Side-chain swaps in a minibinder against YfaZ

A largely greasy surface offers a binder plenty to bury but few polar landmarks to hold it in one orientation. That is the problem posed by this site on YfaZ, a protein from Gammaproteobacteria, where a leucine-rich helix with arginines at one end lies near mostly nonpolar strand residues. Every structure here is computed, and each verdict on binding is a prediction drawn from a modeled interface, not a measurement.

Target sequence: MLRRVLLTLVLLGTAGSLQAQELEIALSDEMAEAILADRTSQGRNQSARYGGGVLYNEDKDLLGHLFLTVNNEVEGRWQPVTFGVGVKLYGADLDRSEETVAALAVGGNVGIGIPANIPLAVVLQGYISPNITTGGDADRVTEGHVRLEAEIVSGAHAFVGYRQIKFHMDTFRDERVDDGLHAGLRLQF

Starting binder, 63 residues: SDEAQKLLVLPNKAALEFLKEDEEPYSDAEIALYRSIRDMKRNSGSPYAQIRADLFEEFLNAI

In silico complex, binder last:
């Protein structure tokens, strides 16, 4: 069951590549995620990236999210740096505990280019929801994410990373939708 | 881009081969979903999307 759903989600996500500017797929031994995104305006080292994704894990939790980030790039020839702020809307059905949660979170990201034979970057992301914008059976969501990305060809990045997405439940229990290492690809169309 | 579609060919093939080995019957909803994905790729102008659609066709005929 888990294997069938994860593989089907991956296949469904690859179909979105026909309509979106970006497709991202992340896999671990415990979860699969597909993300579709678009990006606007690059004219003054600023861009907005928006999209959504679905994550399914081995506990049969289903997490959907929508996001919008605004990023700036500081120009430099040795260490390009990007930084941004954003919002995420989470919705999750936590199957094993039969709990439903939703949250609106704010956060940001920092990306640091690494000089190498291929373009490399380290990306950090973090999000947190205030209690007043968190609903259902949870009172807060937190996400932490560190990733190493490499551009393997024009328009394709491979990555490995570690991410924790955790819902702090009303019963003082934490539900971890993702907590581990993953690898994947981001493709631009 | 054709390069991005090309990179998806092998992952799609591998995933479909694993799914063929699943012994649990596929529901009408699952079959409809796979057909919809095939059709979306068939309607693309990319030759690699056509190859991916062929992979789905072979899978649908096997289940």
């Amino acid at each position: 069951m888990l294997r069938r759903v994860l593989l089907t989600l991956v296949l469904l996500g690859t179909a979105g590549s026909l309509q979106a500017q970006e497709l991202e797929i992340a896999l671990s031994d415990e979860m699969a995620e597909a993300i579709l995104a678009d990006r606007t305006s690059q004219g003054r080292n600023q861009s907005a990236r928006y999209g959504g994704g679905v994550l399914y894990n081995e506990d049969k939790d289903l997490l959907g999210h929508l996001f919008l980030t605004v990023n700036n790039e500081v120009e430099g020839r040795w260490q390009p740096v990007t930084f941004g702020v954003g919002v995420k809307l989470y919705g999750a059905d936590l199957d094993r505990s039969e709990e439903t949660v939703a949250a609106l979170a704010v956060g940001g990201n920092v990306g640091i280019g690494i000089p190498a034979n291929i373009p490399l970057a380290v990306v950090l992301q973090g999000y947190i929801s205030p209690n007043i914008t968190t609903g259902g059976d949870a009172d807060r969501v937190t996400e932490g994410h560190v990733r190493l990305e490499a551009e393997i060809v024009s328009g394709a990045h491979a990555f490995v990373g570690y991410r924790q997405i955790k819902f702090h439940m009303d019963t003082f229990r934490d539900e971890r939708v993702d907590d581990g290492l993953h690898a994947g690809l981001r493709l631009q169309f | 881009s054709d390069e991005a579609q090309k990179l998806l060919v092998l992952p799609n093939k591998a995933a479909l081969e694993f799914l063929k080995e699943d012994e649990e019957p596929y529901s009408d909803a699952e079959i409809a979903l796979y057909r919809s994905i095939r059709d979306m790729k068939r309607n693309s102008g990319s030759p690699y999307a056509q190859i991916r659609a062929d992979l789905f066709e072979e899978f649908l005929n096997a289940i």

Each variant is made from the best design so far, the incumbent, and compared with it. The starting binder is the first incumbent, and it has no reliable placement on the target.

The first variant is L8→Q + S44→A, in the binder's first and second helices. Neither old residue has a contact that can be trusted. The result is a predicted loss, and the placement stays uncertain. Glutamine makes a nonpolar position polar, which may suit this greasy site poorly, but its effect cannot be separated from the alanine's.

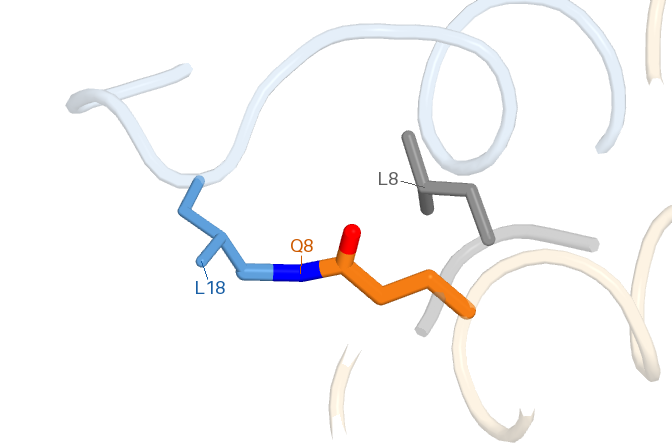
L8→Q near target L18, with the old binder laid onto the new pose; in close-ups the old side chain is gray, the new one orange and target residues blue. Only one of the repeated predictions is pictured each time, with dashes for its possible hydrogen bonds; the description keeps to bonds found in a majority of the models.

F18→W + Y26→W enlarges two aromatics, one in the first helix and one in the following loop, both without known partners. A predicted loss follows. Tryptophan offers more surface to bury but needs more room, and no dependable pose emerges to show whether it finds any.

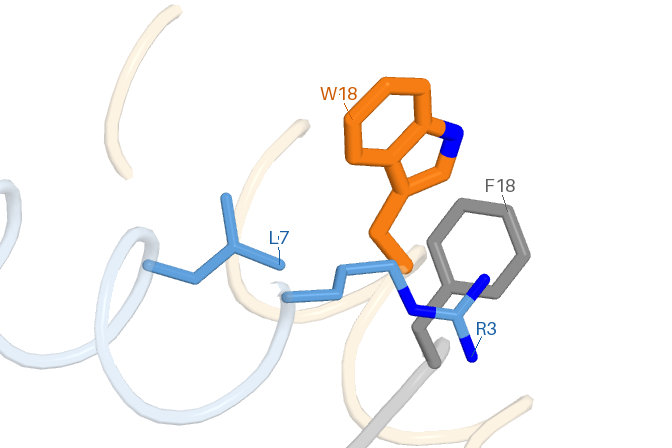
F18→W with target R3 and L7.

S44→I replaces a small polar residue of the second helix, whose contacts are undefined, with a branched hydrocarbon. This comes out as a predicted loss. The binder remains unsettled, so extra nonpolar bulk here seems insufficient to anchor it.

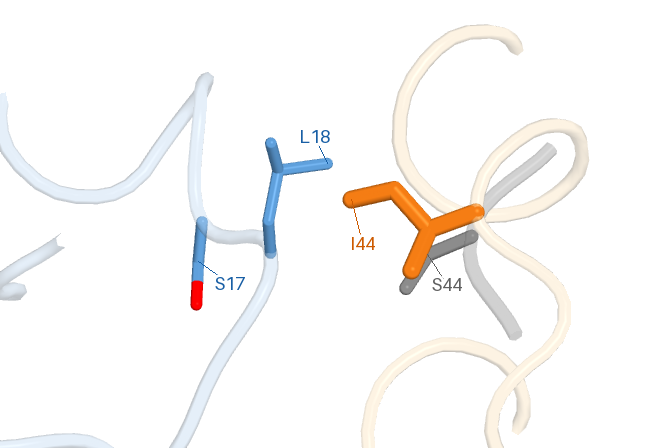
S44→I near target S17 and L18, with the old binder overlaid on the new pose.

D22→Q + Y26→D removes an acid from one loop position and installs one at another, at the cost of a ring. Neither original has an established partner. The pair gives a predicted loss, with no firm pose to explain it.

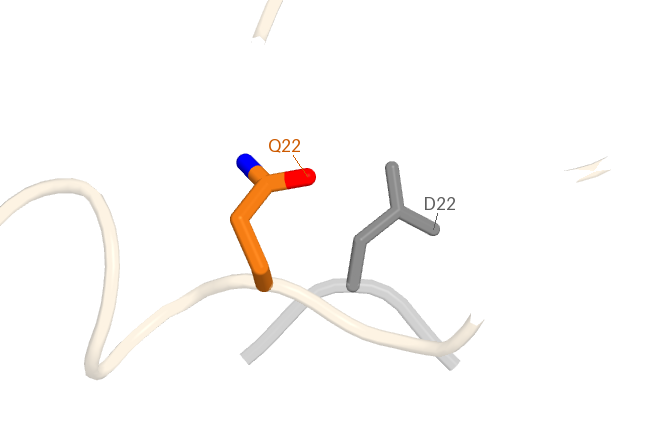
D22→Q, with the old binder overlaid on the new pose and no target residue close enough to draw.

A4→K puts a long, positive side chain early in the first helix, where the alanine has no assignable contact. It registers as a predicted loss. The lysine finds no reliable partner, and the reason remains open.

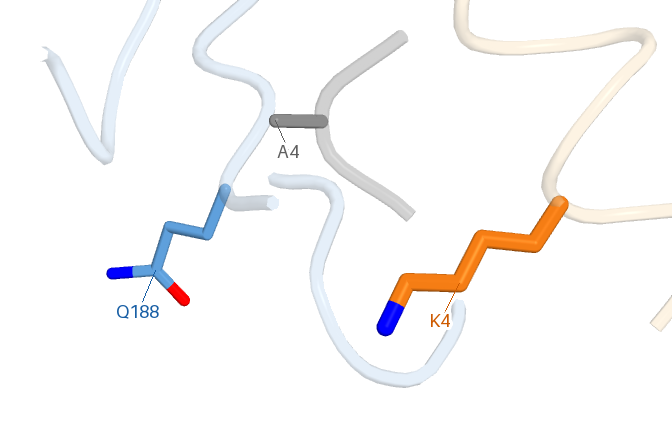
A4→K near target Q188, with the old binder overlaid on the new pose.

A4→M + S44→V adds nonpolar bulk to the first and second helices, again at residues without defined contacts. The outcome is a predicted loss and another uncertain placement. Alanine, isoleucine and valine at position 44 have now each appeared in a losing variant, though only isoleucine was tried alone.

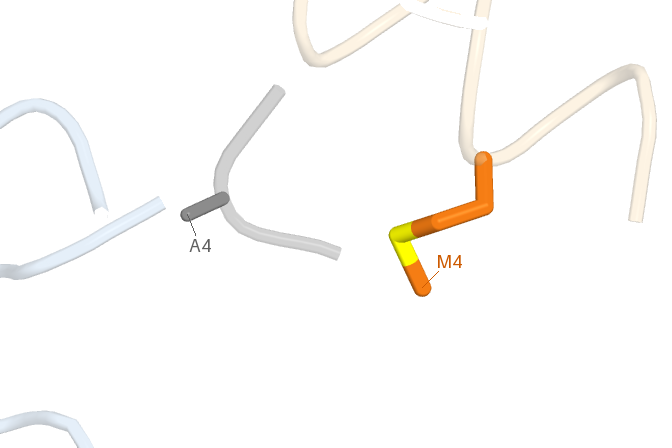
A4→M, with the old binder overlaid on the new pose and no target residue near enough to show.

Y34→V takes the ring and hydroxyl from a second-helix residue whose partners are unresolved. The swap brings a predicted loss. Valine has less reach and favors helices less, either of which could matter, but no trustworthy pose distinguishes the two.

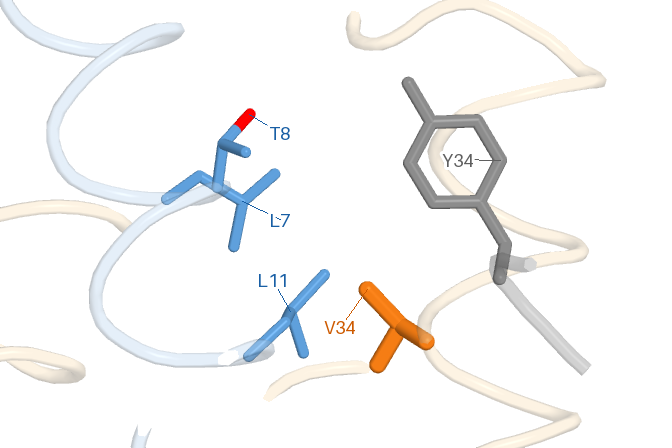
Y34→V with target L7, T8 and L11.

S1→D + A15→Y places an acid at the binder's amino terminus and a large ring in its first helix. Neither old residue has a dependable contact. Together they yield a predicted loss, and with the binder still unplaced, neither can be singled out.

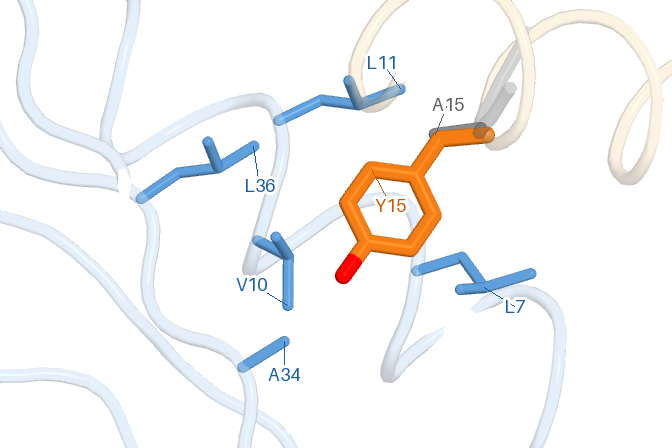
A15→Y among target L7, V10, L11, A34 and L36, with the old binder overlaid on the new pose.

A4→D + Q5→F sets an acid beside an aromatic in the first helix, replacing two residues with no established partners. Here the verdict is a predicted loss, without a credible pose. Positive, nonpolar and negative replacements for A4 have all featured in losses, so no simple charge preference emerges.

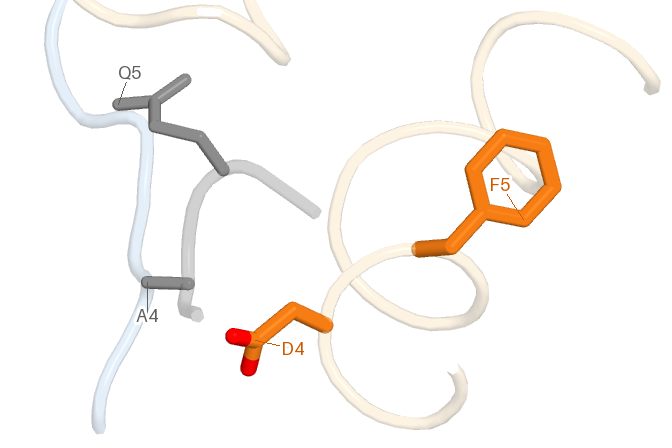
A4→D + Q5→F, with the old binder overlaid on the new pose and no target residue within drawing range.

F18→Y + I37→R adds a hydroxyl to the first-helix ring and a charge to the second helix. What the old residues touch is unknown. This pairing produces a predicted loss. Polar groups are costly to bury against leucines, a possible reason that the unresolved pose cannot confirm.

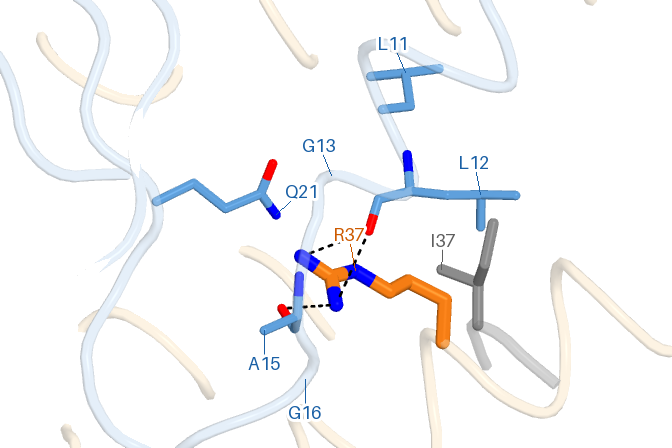
I37→R with target L11, L12, G13, A15, G16 and Q21.

E24→D + P25→Y shortens an acid and replaces a proline in the loop after the first helix, neither with a settled contact. The comparison shows a predicted loss. Removing proline may loosen the loop, but there is no reliable interface in which to check.

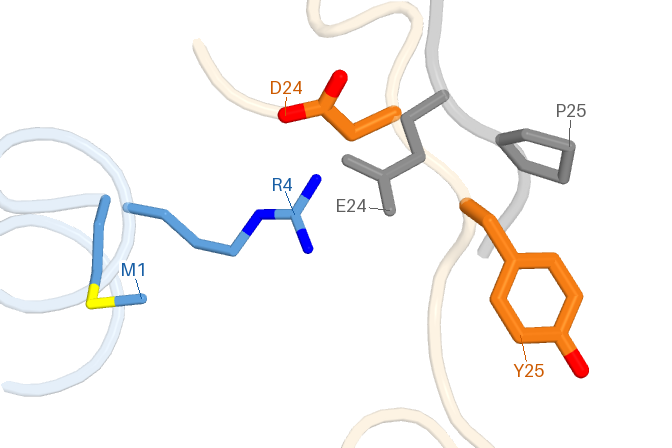
E24→D + P25→Y with target M1 and R4.

Q5→Y + L33→V adds a ring to the first helix and shortens a nonpolar side chain in the second. The originals have no defined partners. A predicted loss results, and the placement is too doubtful to suggest why.

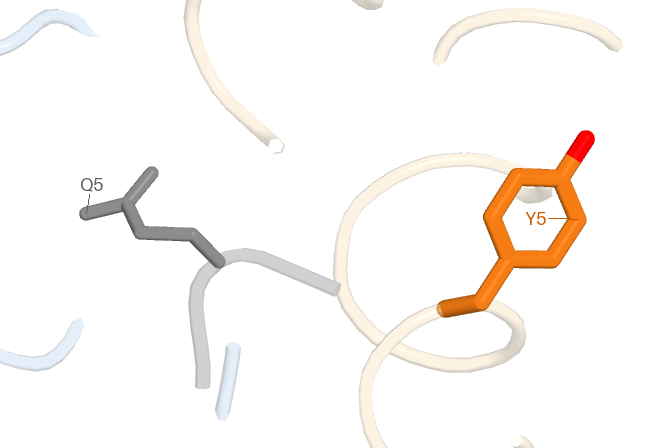
Q5→Y, with the old binder overlaid on the new pose and no target residue close enough to draw.

N12→Q + E30→L lengthens an amide in the first helix and removes an acid from the second, both without assignable contacts. It amounts to a predicted loss, still with no secure pose. Giving up an acid might matter at a site bearing arginines, though that swap is not isolated.

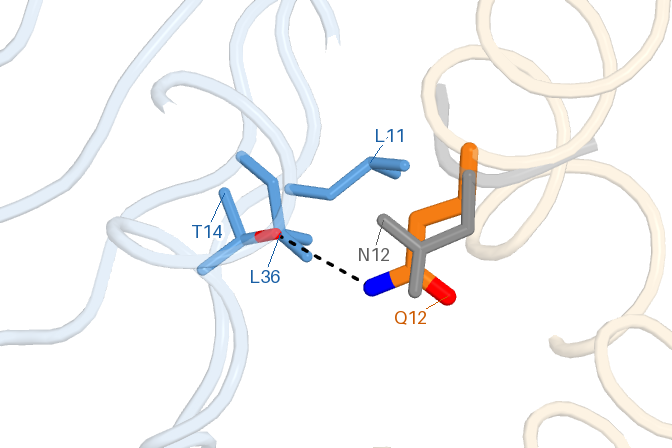
N12→Q near target L11, T14 and L36, with the old binder overlaid on the new pose.

Q5→W + A15→W installs two tryptophans in the first helix, where neither old residue has a known partner. The change scores as a predicted loss, so the starting binder remains the incumbent. No firm pose appears, and large rings at these positions have not supplied an anchor in any combination tried.

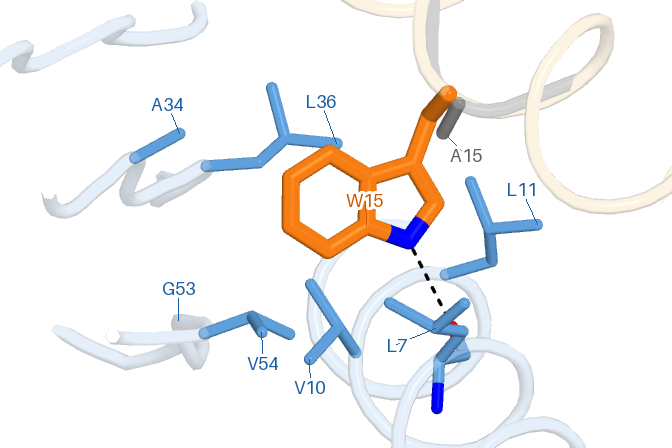
A15→W near target L7, V10, L11, A34 and L36, with the old binder overlaid on the new pose.

P11→I + F18→A replaces a proline and trims a ring, both in the first helix and both without defined contacts. The result is a large predicted gain, and this variant becomes the incumbent. The binder now has a credible pose, in which I11 rests against target L185 and the backbone of A18 hydrogen bonds to target R3. Proline lacks the amide hydrogen that a helix needs, so isoleucine may both regularize the helix and supply a nonpolar contact. Alanine may let the backbone approach the target, which would fit the earlier losses with tryptophan and tyrosine there. The swaps arrive together, however, and share the credit.

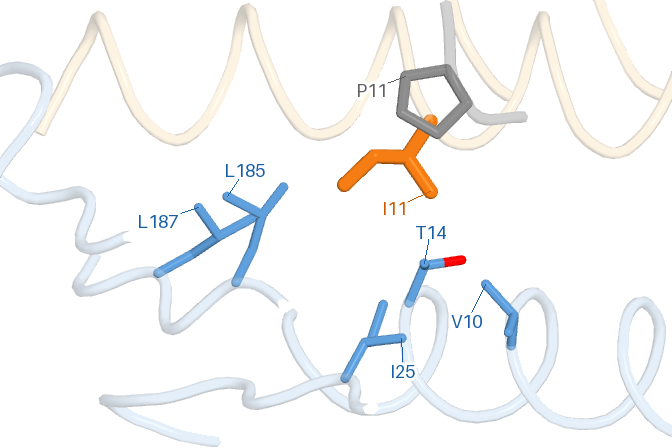
P11→I with target V10, T14, I25, L185 and L187.

K41→F alters a second-helix lysine that only grazes target T14, A15 and L18. A predicted gain follows, and the swap is carried forward. F41 lies against target A15 and L18, while binder R52 picks up hydrogen bonds to target S17 and the backbone of T14. This single swap clearly owns its effect. The likely reason is that a ring covers this nonpolar patch better than a flexible chain ending in a charge.

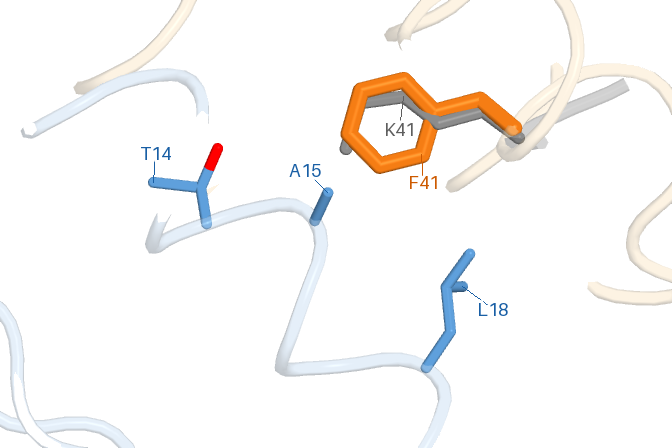
K41→F with target T14, A15 and L18.

I51→E + R52→P changes neighbors in the third helix. I51 has no persistent contact with the target, whereas R52 makes those hydrogen bonds to S17 and the T14 backbone. The pair delivers a predicted gain and becomes the incumbent. Neither new residue holds a lasting contact, and the arginine's bonds are gone. Elsewhere, binder S1 forms a backbone-to-backbone hydrogen bond with target Q188, binder N12 settles against target T14, and binder M40 meets target A15. The binder may have reseated, but the contacts do not explain how, or which swap is responsible.

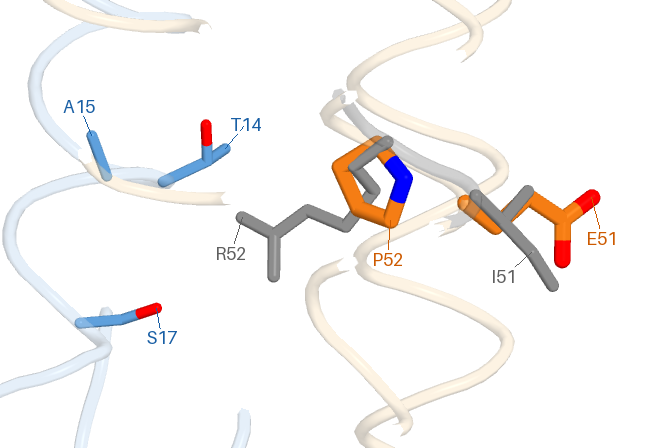
I51→E + R52→P with target T14, A15 and S17.

E3→I makes a nonpolar residue of a first-helix glutamate that leans on target V153. This gives a predicted loss, and the incumbent stands. I3 still touches V153, but three other contacts disappear: binder S1 with the target Q188 backbone, binder L8 with target L187, and binder I11 with target L185. Isoleucine looks like a natural partner for valine, yet its branched shape may shift the helix away from the strand.

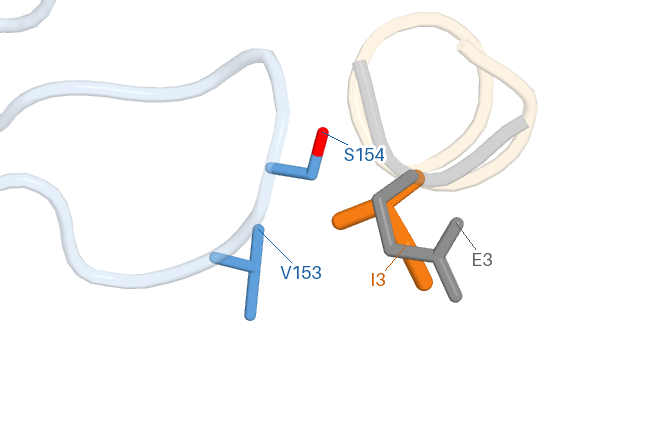
E3→I with target V153 and S154.

The best design overall carries P11→I + F18→A + K41→F + I51→E + R52→P. It represents a large predicted gain over the start, and its interface is modeled with confidence.

Final binder: SDEAQKLLVLINKAALEALKEDEEPYSDAEIALYRSIRDMFRNSGSPYAQEPADLFEEFLNAI

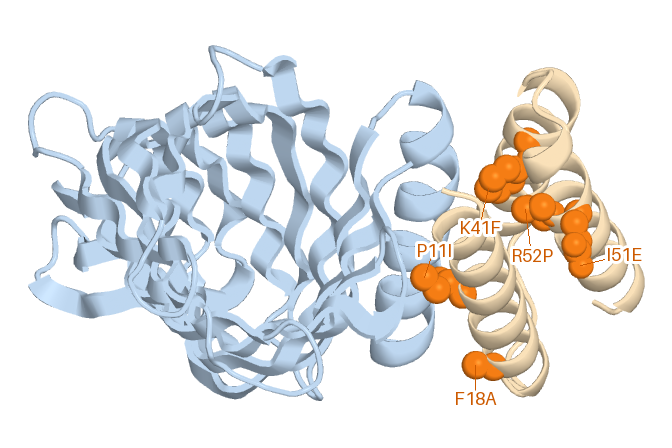
The final complex, with the target pale blue, the binder pale orange and side chains that differ from the start as orange spheres.

The predictions favor a binder that covers both the target's helix and its neighboring strand with nonpolar side chains. On the strand side, binder I11 meets target L185, binder L7 and L8 meet target L187, and binder A4 and Q5 lie against target F189 at the chain's end. Binder S1 adds hydrogen bonds to the backbones of target S154 and Q188. Along the target helix, L11 is covered by binder N12, A15, L16 and F56, and L12 by binder L33 and I37. Binder F41 spans target T14, A15 and L18, and this aromatic is the best-isolated improvement.

The modeled interface also matches the target's polar groups. Binder E21 forms a salt bridge with target R3, and binder D22 and E30 do so with target R4, which also bonds to the binder's loop backbone at 24 and 25. Binder N12 hydrogen bonds to target T14, and binder Y34 to target T8. These roles rest mainly on the final pose, since losses among unplaced variants say little about individual contacts.

On balance, the predictions favor a branched nonpolar residue at binder position 11 together with a small one at 18, an aromatic at 41, and acids facing the arginines. They argue against pairing proline at 11 with a ring at 18, keeping lysine at 41, or putting isoleucine in place of glutamate at 3. The hydrogen bonds from position 52 appear dispensable, while added nonpolar bulk that costs the first helix its strand contacts is something to avoid.